Designing a minibinder for a bacterial deacetylase

How does a small helical protein settle onto a surface where charged, polar and greasy side chains lie side by side? Covering a greasy patch is favorable, but every charge buried along with it gives up water and needs a partner in return. That is the problem at this site on UDP-3-O-acyl-N-acetylglucosamine deacetylase from Paenibacillus.

The target sequence: MYQKTIRNSFTLDGIAIHSGNLSEITLHSAQPNTGIIFRRVDIDPYEIIEAKIGNVSNTERCTQLKNNHGYAVSMVEHTLSAVRGMGIDNVIIDVNGEELPIFDGSSTDIAAKISEVGHLQQKIKKTYLHLQQKIRVEHGNSFLEAHPSSMISYCVCFKNEHKIAYLSDQTSNFNFIENNYLTDIAPARTFCFEEEIMYLKSKGLIQGASLEHGIVIGEKKIYPNLRFHDELSRHKLLDLIGDLALNPPFHAKIIGSGTSHYLNTLFARELLNNLI

The starting binder, 68 residues long: MESLEELRRQMEEAARRGDVARAQEVALEHVLQIVRVSAGMSRRERAALRDREIRFLNRKREEARRNA

Modelled complex:
């Protein structure tokens, strides 16, 4: 198999959910072996922020990357998920501010544009790293495991830890043979608990948040209506794909329960130390 | 590009026949068209359209599997 980039550039804009600012991204084709890189074009288009696990600088409520010169991008997980989930290896992502746009809280807009502009196959072979033995990381009652496998697959469980009466635990599965990222994962929206909203806003977070940007889990009902019966676990899976895109491509069977950006990145570091 | 109305008709036909592969083909085109049509809408209108159409697609894909 050969490395791929996007055939044509495209631009999307939306609200940055935490800052409330307008945010614009442009994805460009990139040469083989570039990987995924960000550029803060509002400050210095020559400064590169590589999408690598070693550059993760914050995992509170989103994933933030920072390079050695202090340039940062945040809320990268949904864009990374679409790039990896749509089979893109090399891409340059220009951002006109620190925080990427939230759109509808899913990866739909980016994944759909990648499909629309198409792939360009490149002249360098794609290689996959492999796992020789099982690894596991834990955080509280949450965990992630990777098992040796000839392909990449995910099984992720959303745990109803807040004990919301109308919710149950959810489990979602994904692989690139039986499933399709654009229809099955990309549309799954992020979520937040209603009881946390006022606190987060008081801390300067989610300043741009509204019902158009994701799911709100209230004590008595969830709104808006879910796109999938298991949308919460699908979004956890979407975030995991995004956070694991900080590693080179690899084969493993991934099992997760109660995942978070913190656990995903802890896992990505441990995984990278064991991939060959 | 097919209209959302026409894509709905194609999806309903695929679901009735239990044609899982055709339902998936239509779903892919349908998602792309949802994004295109909604791009010119207000945020509220866009959210409502996307919620309605994506839920429709998922219900019909399940129907196709049941009828296969």

Every structure and outcome here is computed, and nothing is measured in a lab.

At the start, the binder's helix 2 lies against the target's Ala112, Leu182 and Thr183, while helix 3 runs mostly along loops that include Pro187, Arg189 and Arg227. Each variant alters the incumbent, meaning the best design so far. Changes are always in the binder, and residues numbered above 68 always belong to the target.

1. Q: Do R43Y and R55Y, both in helix 3, help or harm binding? A: They harm it, by prediction, so we keep the starting design. Tyr43 trades arginine's contact with Glu212 for packing and a backbone hydrogen bond at the target's Ile15. Arg55 lies along Asn225, Leu226 and Arg227, whereas Tyr55 only grazes Leu226 and Arg227. A rigid ring may follow this loop poorly, though either change could be responsible.

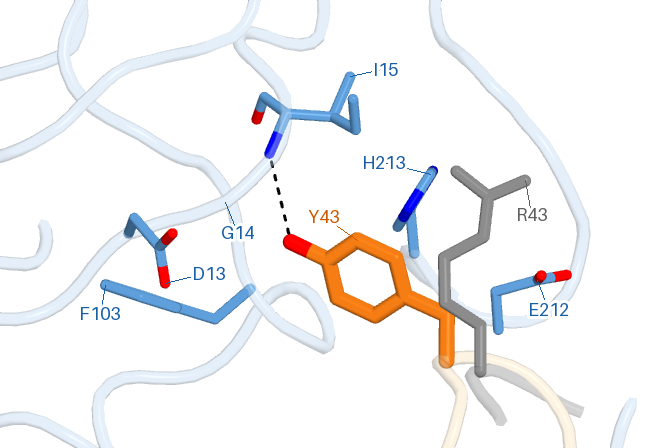
R43Y near the target's Ile15, Glu212 and His213, with the old side chain gray, the new one orange and target residues blue. Throughout, dashed lines are the polar contacts of just the one model drawn; the description keeps to bonds found in a majority of the models.

2. Q: Would A27L and R36L, in helix 2, make the binder better? A: Probably not; predicted binding is far worse, and we drop both. Ala27 and Arg36 only brush Thr183 and Glu116, respectively, yet the variant cannot be placed reliably on the target. Such light contacts do not explain so large a loss.

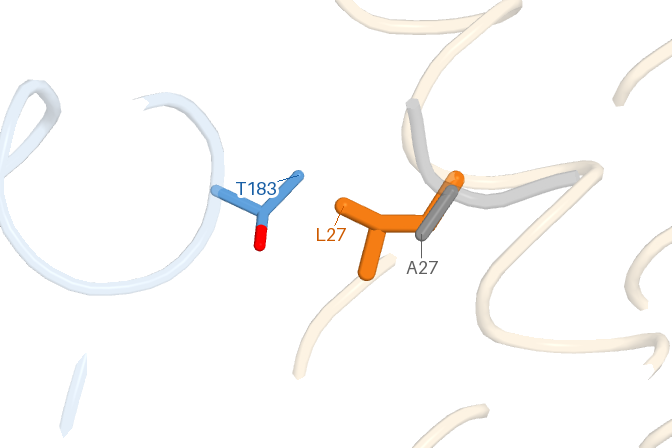
A27L beside the target's Thr183.

3. Q: Would R43H and R55H be a step backward? A: Yes, modelled binding worsens, and the starting design stays. His43 keeps the Glu212 contact and adds a hydrogen bond to His213, but His55 retains only a faint touch on Leu226. The lost loop packing plausibly outweighs the new bond.

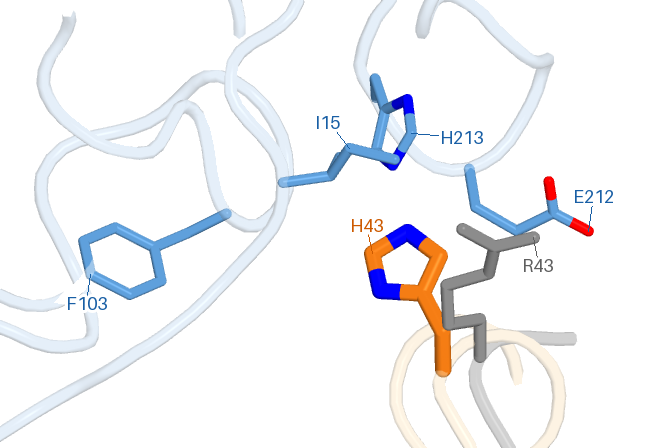
R43H among the target's Ile15, Phe103, Glu212 and His213.

4. Q: Do L28A in helix 2 and L57A in helix 3 help or harm? A: They help greatly in the prediction, and this variant becomes the incumbent. Leu28 rests on Leu182 and Thr183, which Ala28 hardly reaches, and position 57 has no lasting target contact before or after. The binder's Gln24 gains packing against Asn180. Less bulk may let the helices seat better, but we cannot divide the credit between the changes.

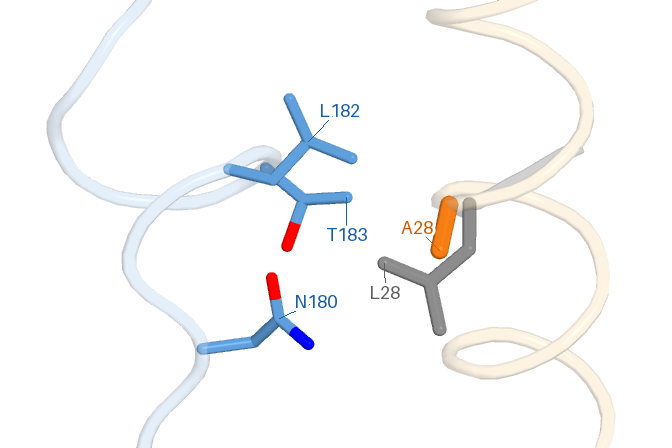
L28A near the target's Asn180, Leu182 and Thr183.

5. Q: Would A27F and V31I improve the binder? A: Probably, yes; computed binding is better, and both are carried forward. On helix 2, Phe27 lies against Thr183, which alanine only skims, and Ile31 extends valine's contact with Leu182 to Thr183. Fuller nonpolar cover of this patch is a likely reason. Elsewhere, the binder's Arg55 picks up Asn225, while its Arg61 loses a hydrogen bond to the Thr183 backbone and nears the like-charged Arg234.

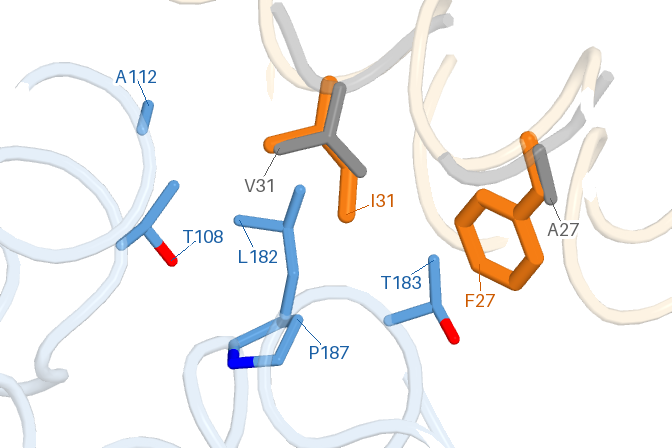
V31I and A27F with the target's Ala112, Leu182, Thr183 and Pro187.

6. Q: Would Q24N in helix 2 and I54W in helix 3 set us back? A: Yes, predicted binding falls sharply, so the incumbent stands. The shorter Asn24 loses glutamine's hydrogen bond to Thr183 and its contact with Asn180. Trp54 sits on Pro187 and Arg227 as isoleucine does, but the binder's Asp51 loses its salt bridges to Arg189 and Arg227, and its Ala47 leaves Glu212. The large indole may wedge helix 3 outward. New salt bridges from the binder's Arg36 to Glu116 and Arg43 to Glu212 evidently do not compensate.

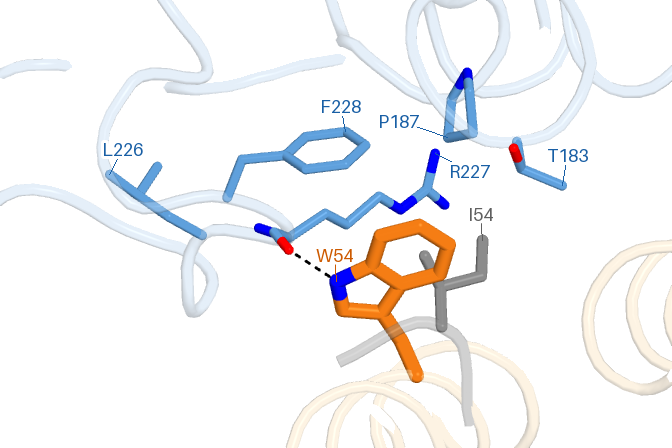
I54W with the target's Pro187, Arg227 and Phe228.

7. Q: Do A28Q, I54D and R55F help or harm binding? A: They are predicted to harm it severely, and none is kept. In the incumbent, Ala28 sits lightly by Leu182 and Thr183, Ile54 covers Pro187 and Arg227, and Arg55 follows the loop from Asn225 to Arg227. The variant has no dependable placement, so we cannot read its contacts. Burying a carboxylate where isoleucine sits is one plausible cost.

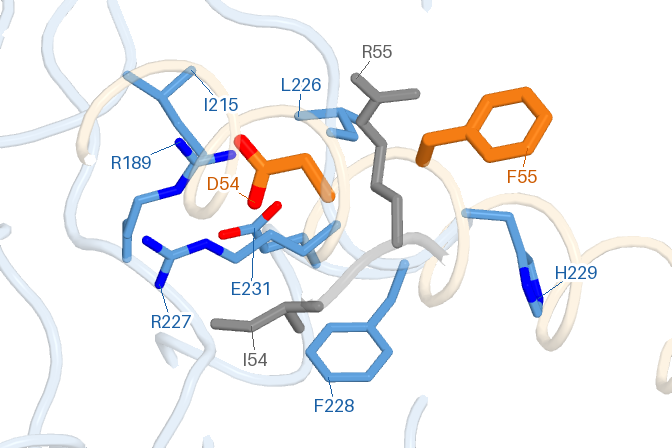
R55F and I54D, laid onto the incumbent's pose, near the target's Arg189, Leu226 and Arg227.

8. Q: Would I54E and N58Y make a better binder? A: Probably not; the prediction is far worse, and the incumbent remains. The changes remove Ile54 from Pro187 and Arg227, and Asn58, a turn further along helix 3, from Phe228. No trustworthy arrangement emerges for the variant. An acid at 54 is again suspect, though the tyrosine may contribute.

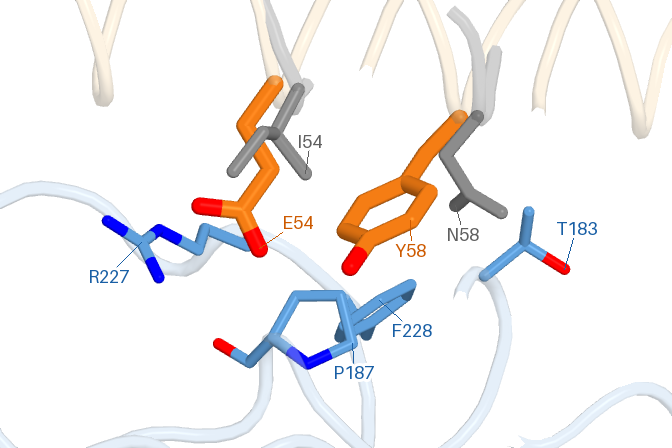
I54E and N58Y, overlaid on the incumbent's pose, with the target's Pro187, Arg227 and Phe228.

9. Q: Would I31T, I54E and R55W be a step backward? A: Yes, a long one for modelled binding, so we discard them. Threonine brings a hydroxyl to where Ile31 meets Leu182 and Thr183, glutamate puts charge at the Pro187 contact, and tryptophan replaces the flexible Arg55. The pose is too uncertain to give new contacts. Every variant with an acid at 54 fares this way, although none tests it alone.

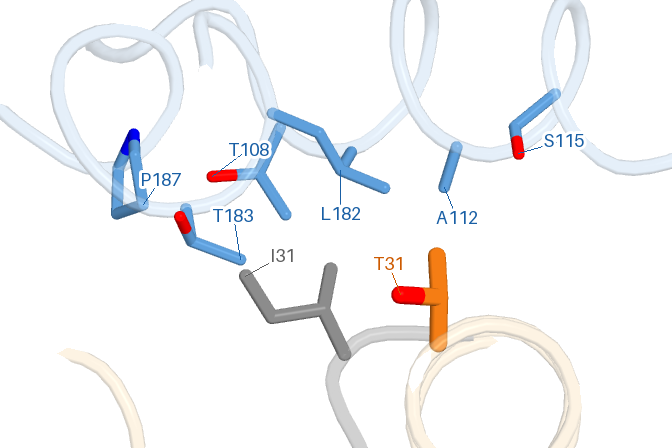
I31T, superimposed on the incumbent's pose, near the target's Ala112, Leu182 and Thr183.

10. Q: Do R50K and R55V, in helix 3, help or harm? A: Neither, really; predicted binding is about the same, and the incumbent stays. Lys50 preserves arginine's salt bridges to Asp104 and Asp109. Valine holds on to Arg227 while giving up Asn225 and Leu226, and the binder's Arg36 pairs with Glu116. So arginine at 55 seems dispensable, at least in this company.

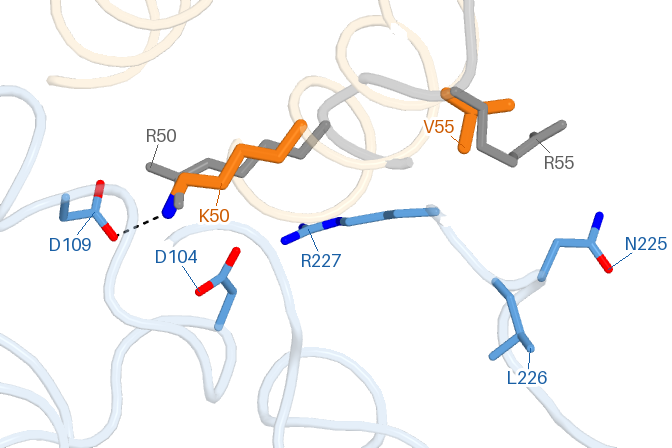
R50K and R55V with the target's Asp104, Asp109, Leu226 and Arg227.

11. Q: Would M1P, R50Y and D51N make the binder better? A: Probably, yes; expected binding improves, and this is the new incumbent. Tyr50 gives up the salt bridges to Asp104 and Asp109, instead lying against Thr108 and Asp109 and hydrogen bonding to the latter. Asn51 replaces salt bridges to Arg189 and Arg227 with hydrogen bonds, and position 1 makes no stable contact either way. The binder's Arg36 also pairs with Glu116, and its Arg55 bonds to the Leu226 backbone. Neutral groups may satisfy these target charges at a lower cost in shed water, but no change is isolated.

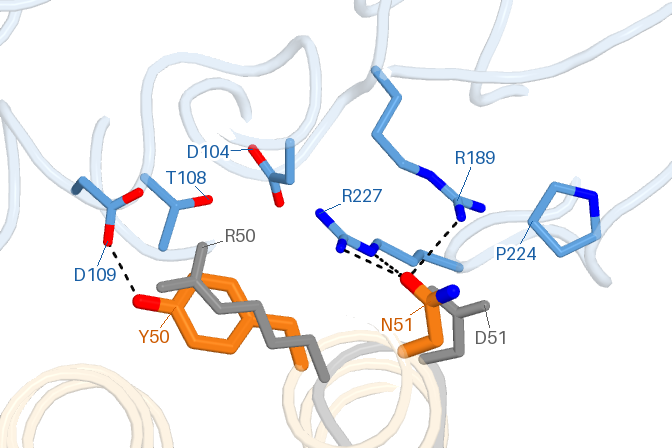
R50Y and D51N with the target's Thr108, Asp109, Arg189 and Arg227.

12. Q: Would F27Y and V35F, in helix 2, lose us ground? A: Yes, computed binding worsens, and neither is kept. Tyr27 stays on Thr183 and adds a hydrogen bond to its backbone. Val35 meets only Ala112, whereas Phe35 also reaches the target's Leu12, Asp109 and Lys113. These added contacts do not explain the loss; crowding or the cost of burying a hydroxyl might.

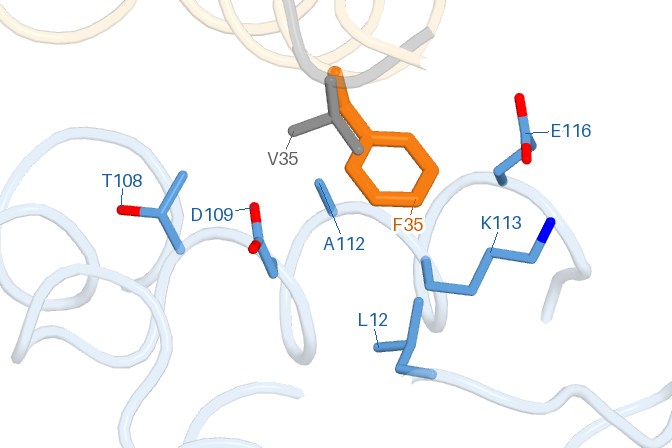
V35F among the target's Leu12, Asp109, Ala112 and Lys113.

13. Q: Do R44Q and N58D, in helix 3, help or harm? A: Neither, by prediction, so the incumbent holds. Position 44 only skims Glu212 with either side chain. Asp58 stays against Phe228 but lacks asparagine's hydrogen bond to the Arg227 backbone, suggesting that this bond is not essential. The binder's Gln24 gains contact with Asn180 as its Arg55 leaves Asn225.

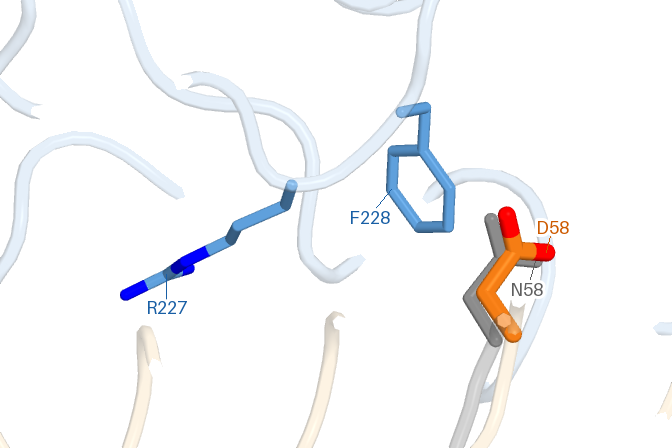
N58D beside the target's Arg227 and Phe228.

14. Q: Would F27Y and I54F improve on the incumbent? A: Probably not; modelled binding looks worse, and we set them aside. Tyr27 rests on Thr183 as phenylalanine does. Phe54 keeps Pro187 and Arg227 and reaches Thr108, while the binder's Tyr50 shifts from Thr108 to Asp104 and its Arg55 comes off Arg227. The ring at 54 may displace its neighbors, though F27Y, shared with variant 12, could also be at fault.

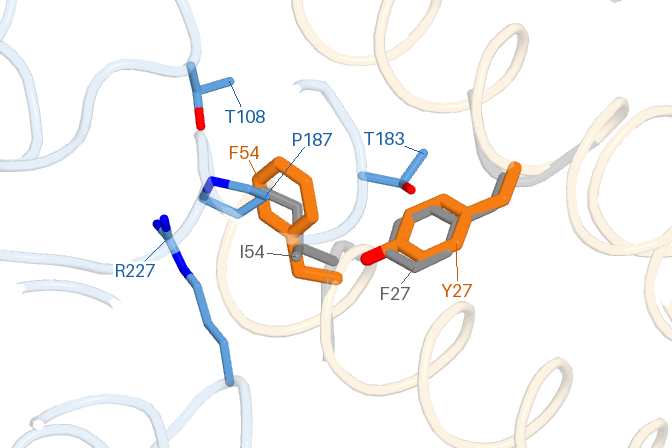
I54F and F27Y with the target's Thr108, Thr183, Pro187 and Arg227.

15. Q: Would A47L, Y50I and N58Y be a step backward? A: Yes, predicted binding weakens, and the incumbent is retained. Leu47 meets Glu212 just as alanine does. Tyr58 stays on Phe228 and hydrogen bonds to His229 instead of the Arg227 backbone. Ile50 loses tyrosine's hold on Thr108 and Asp109 and merely grazes Asp104 and Arg227, which seems the likeliest cost.

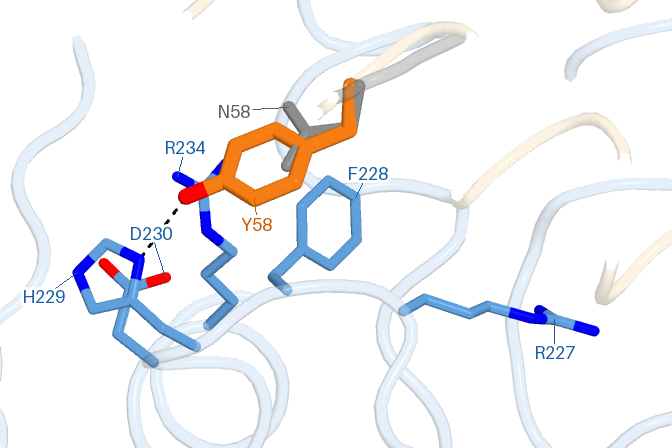
N58Y near the target's Arg227, Phe228 and His229.

The best design overall is variant 11, which carries M1P, A27F, L28A, V31I, R50Y, D51N and L57A. Its modelled interface is confident, and it is predicted to bind far better than the start.

Its sequence: PESLEELRRQMEEAARRGDVARAQEVFAEHILQIVRVSAGMSRRERAALYNREIRFANRKREEARRNA

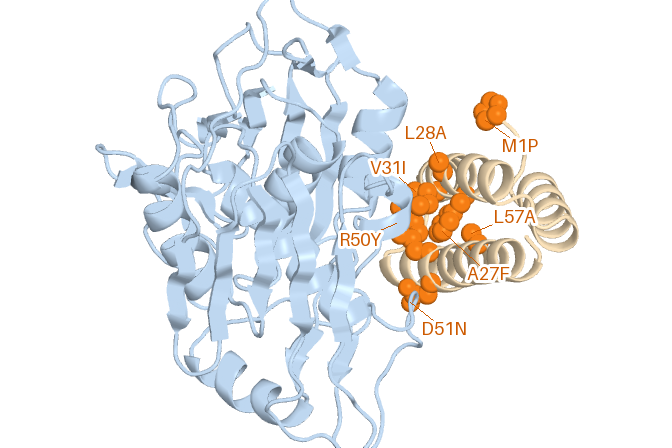
The whole final complex, with the target pale blue, the binder pale orange and side chains that differ from the start as orange spheres.

So what does this target want? Since the changes come in groups, each preference is an inference. On the binder's helix 2, the predictions favor nonpolar cover for Leu182 and Thr183, supplied by Phe27 and Ile31 with a small Ala28 between them. The binder's Gln24 hydrogen bonds to Thr183, its Leu32 and Val35 cover Ala112, and its Arg36 pairs with Glu116.

On helix 3, the predictions favor neutral hydrogen bonders facing the target's charges: Tyr50 at Asp109, and Asn51 at Arg189 and Arg227. They also favor a medium aliphatic Ile54 on Pro187, a side chain at 55 that stays against Arg227, and a compact polar one at 58 beside Phe228. They disfavor variants with acids or large aromatics at 54, rings at 55, tyrosine at 27 or 58, or phenylalanine at 35. At this site, a side chain that fits appears to count for more than one that simply touches more of the target.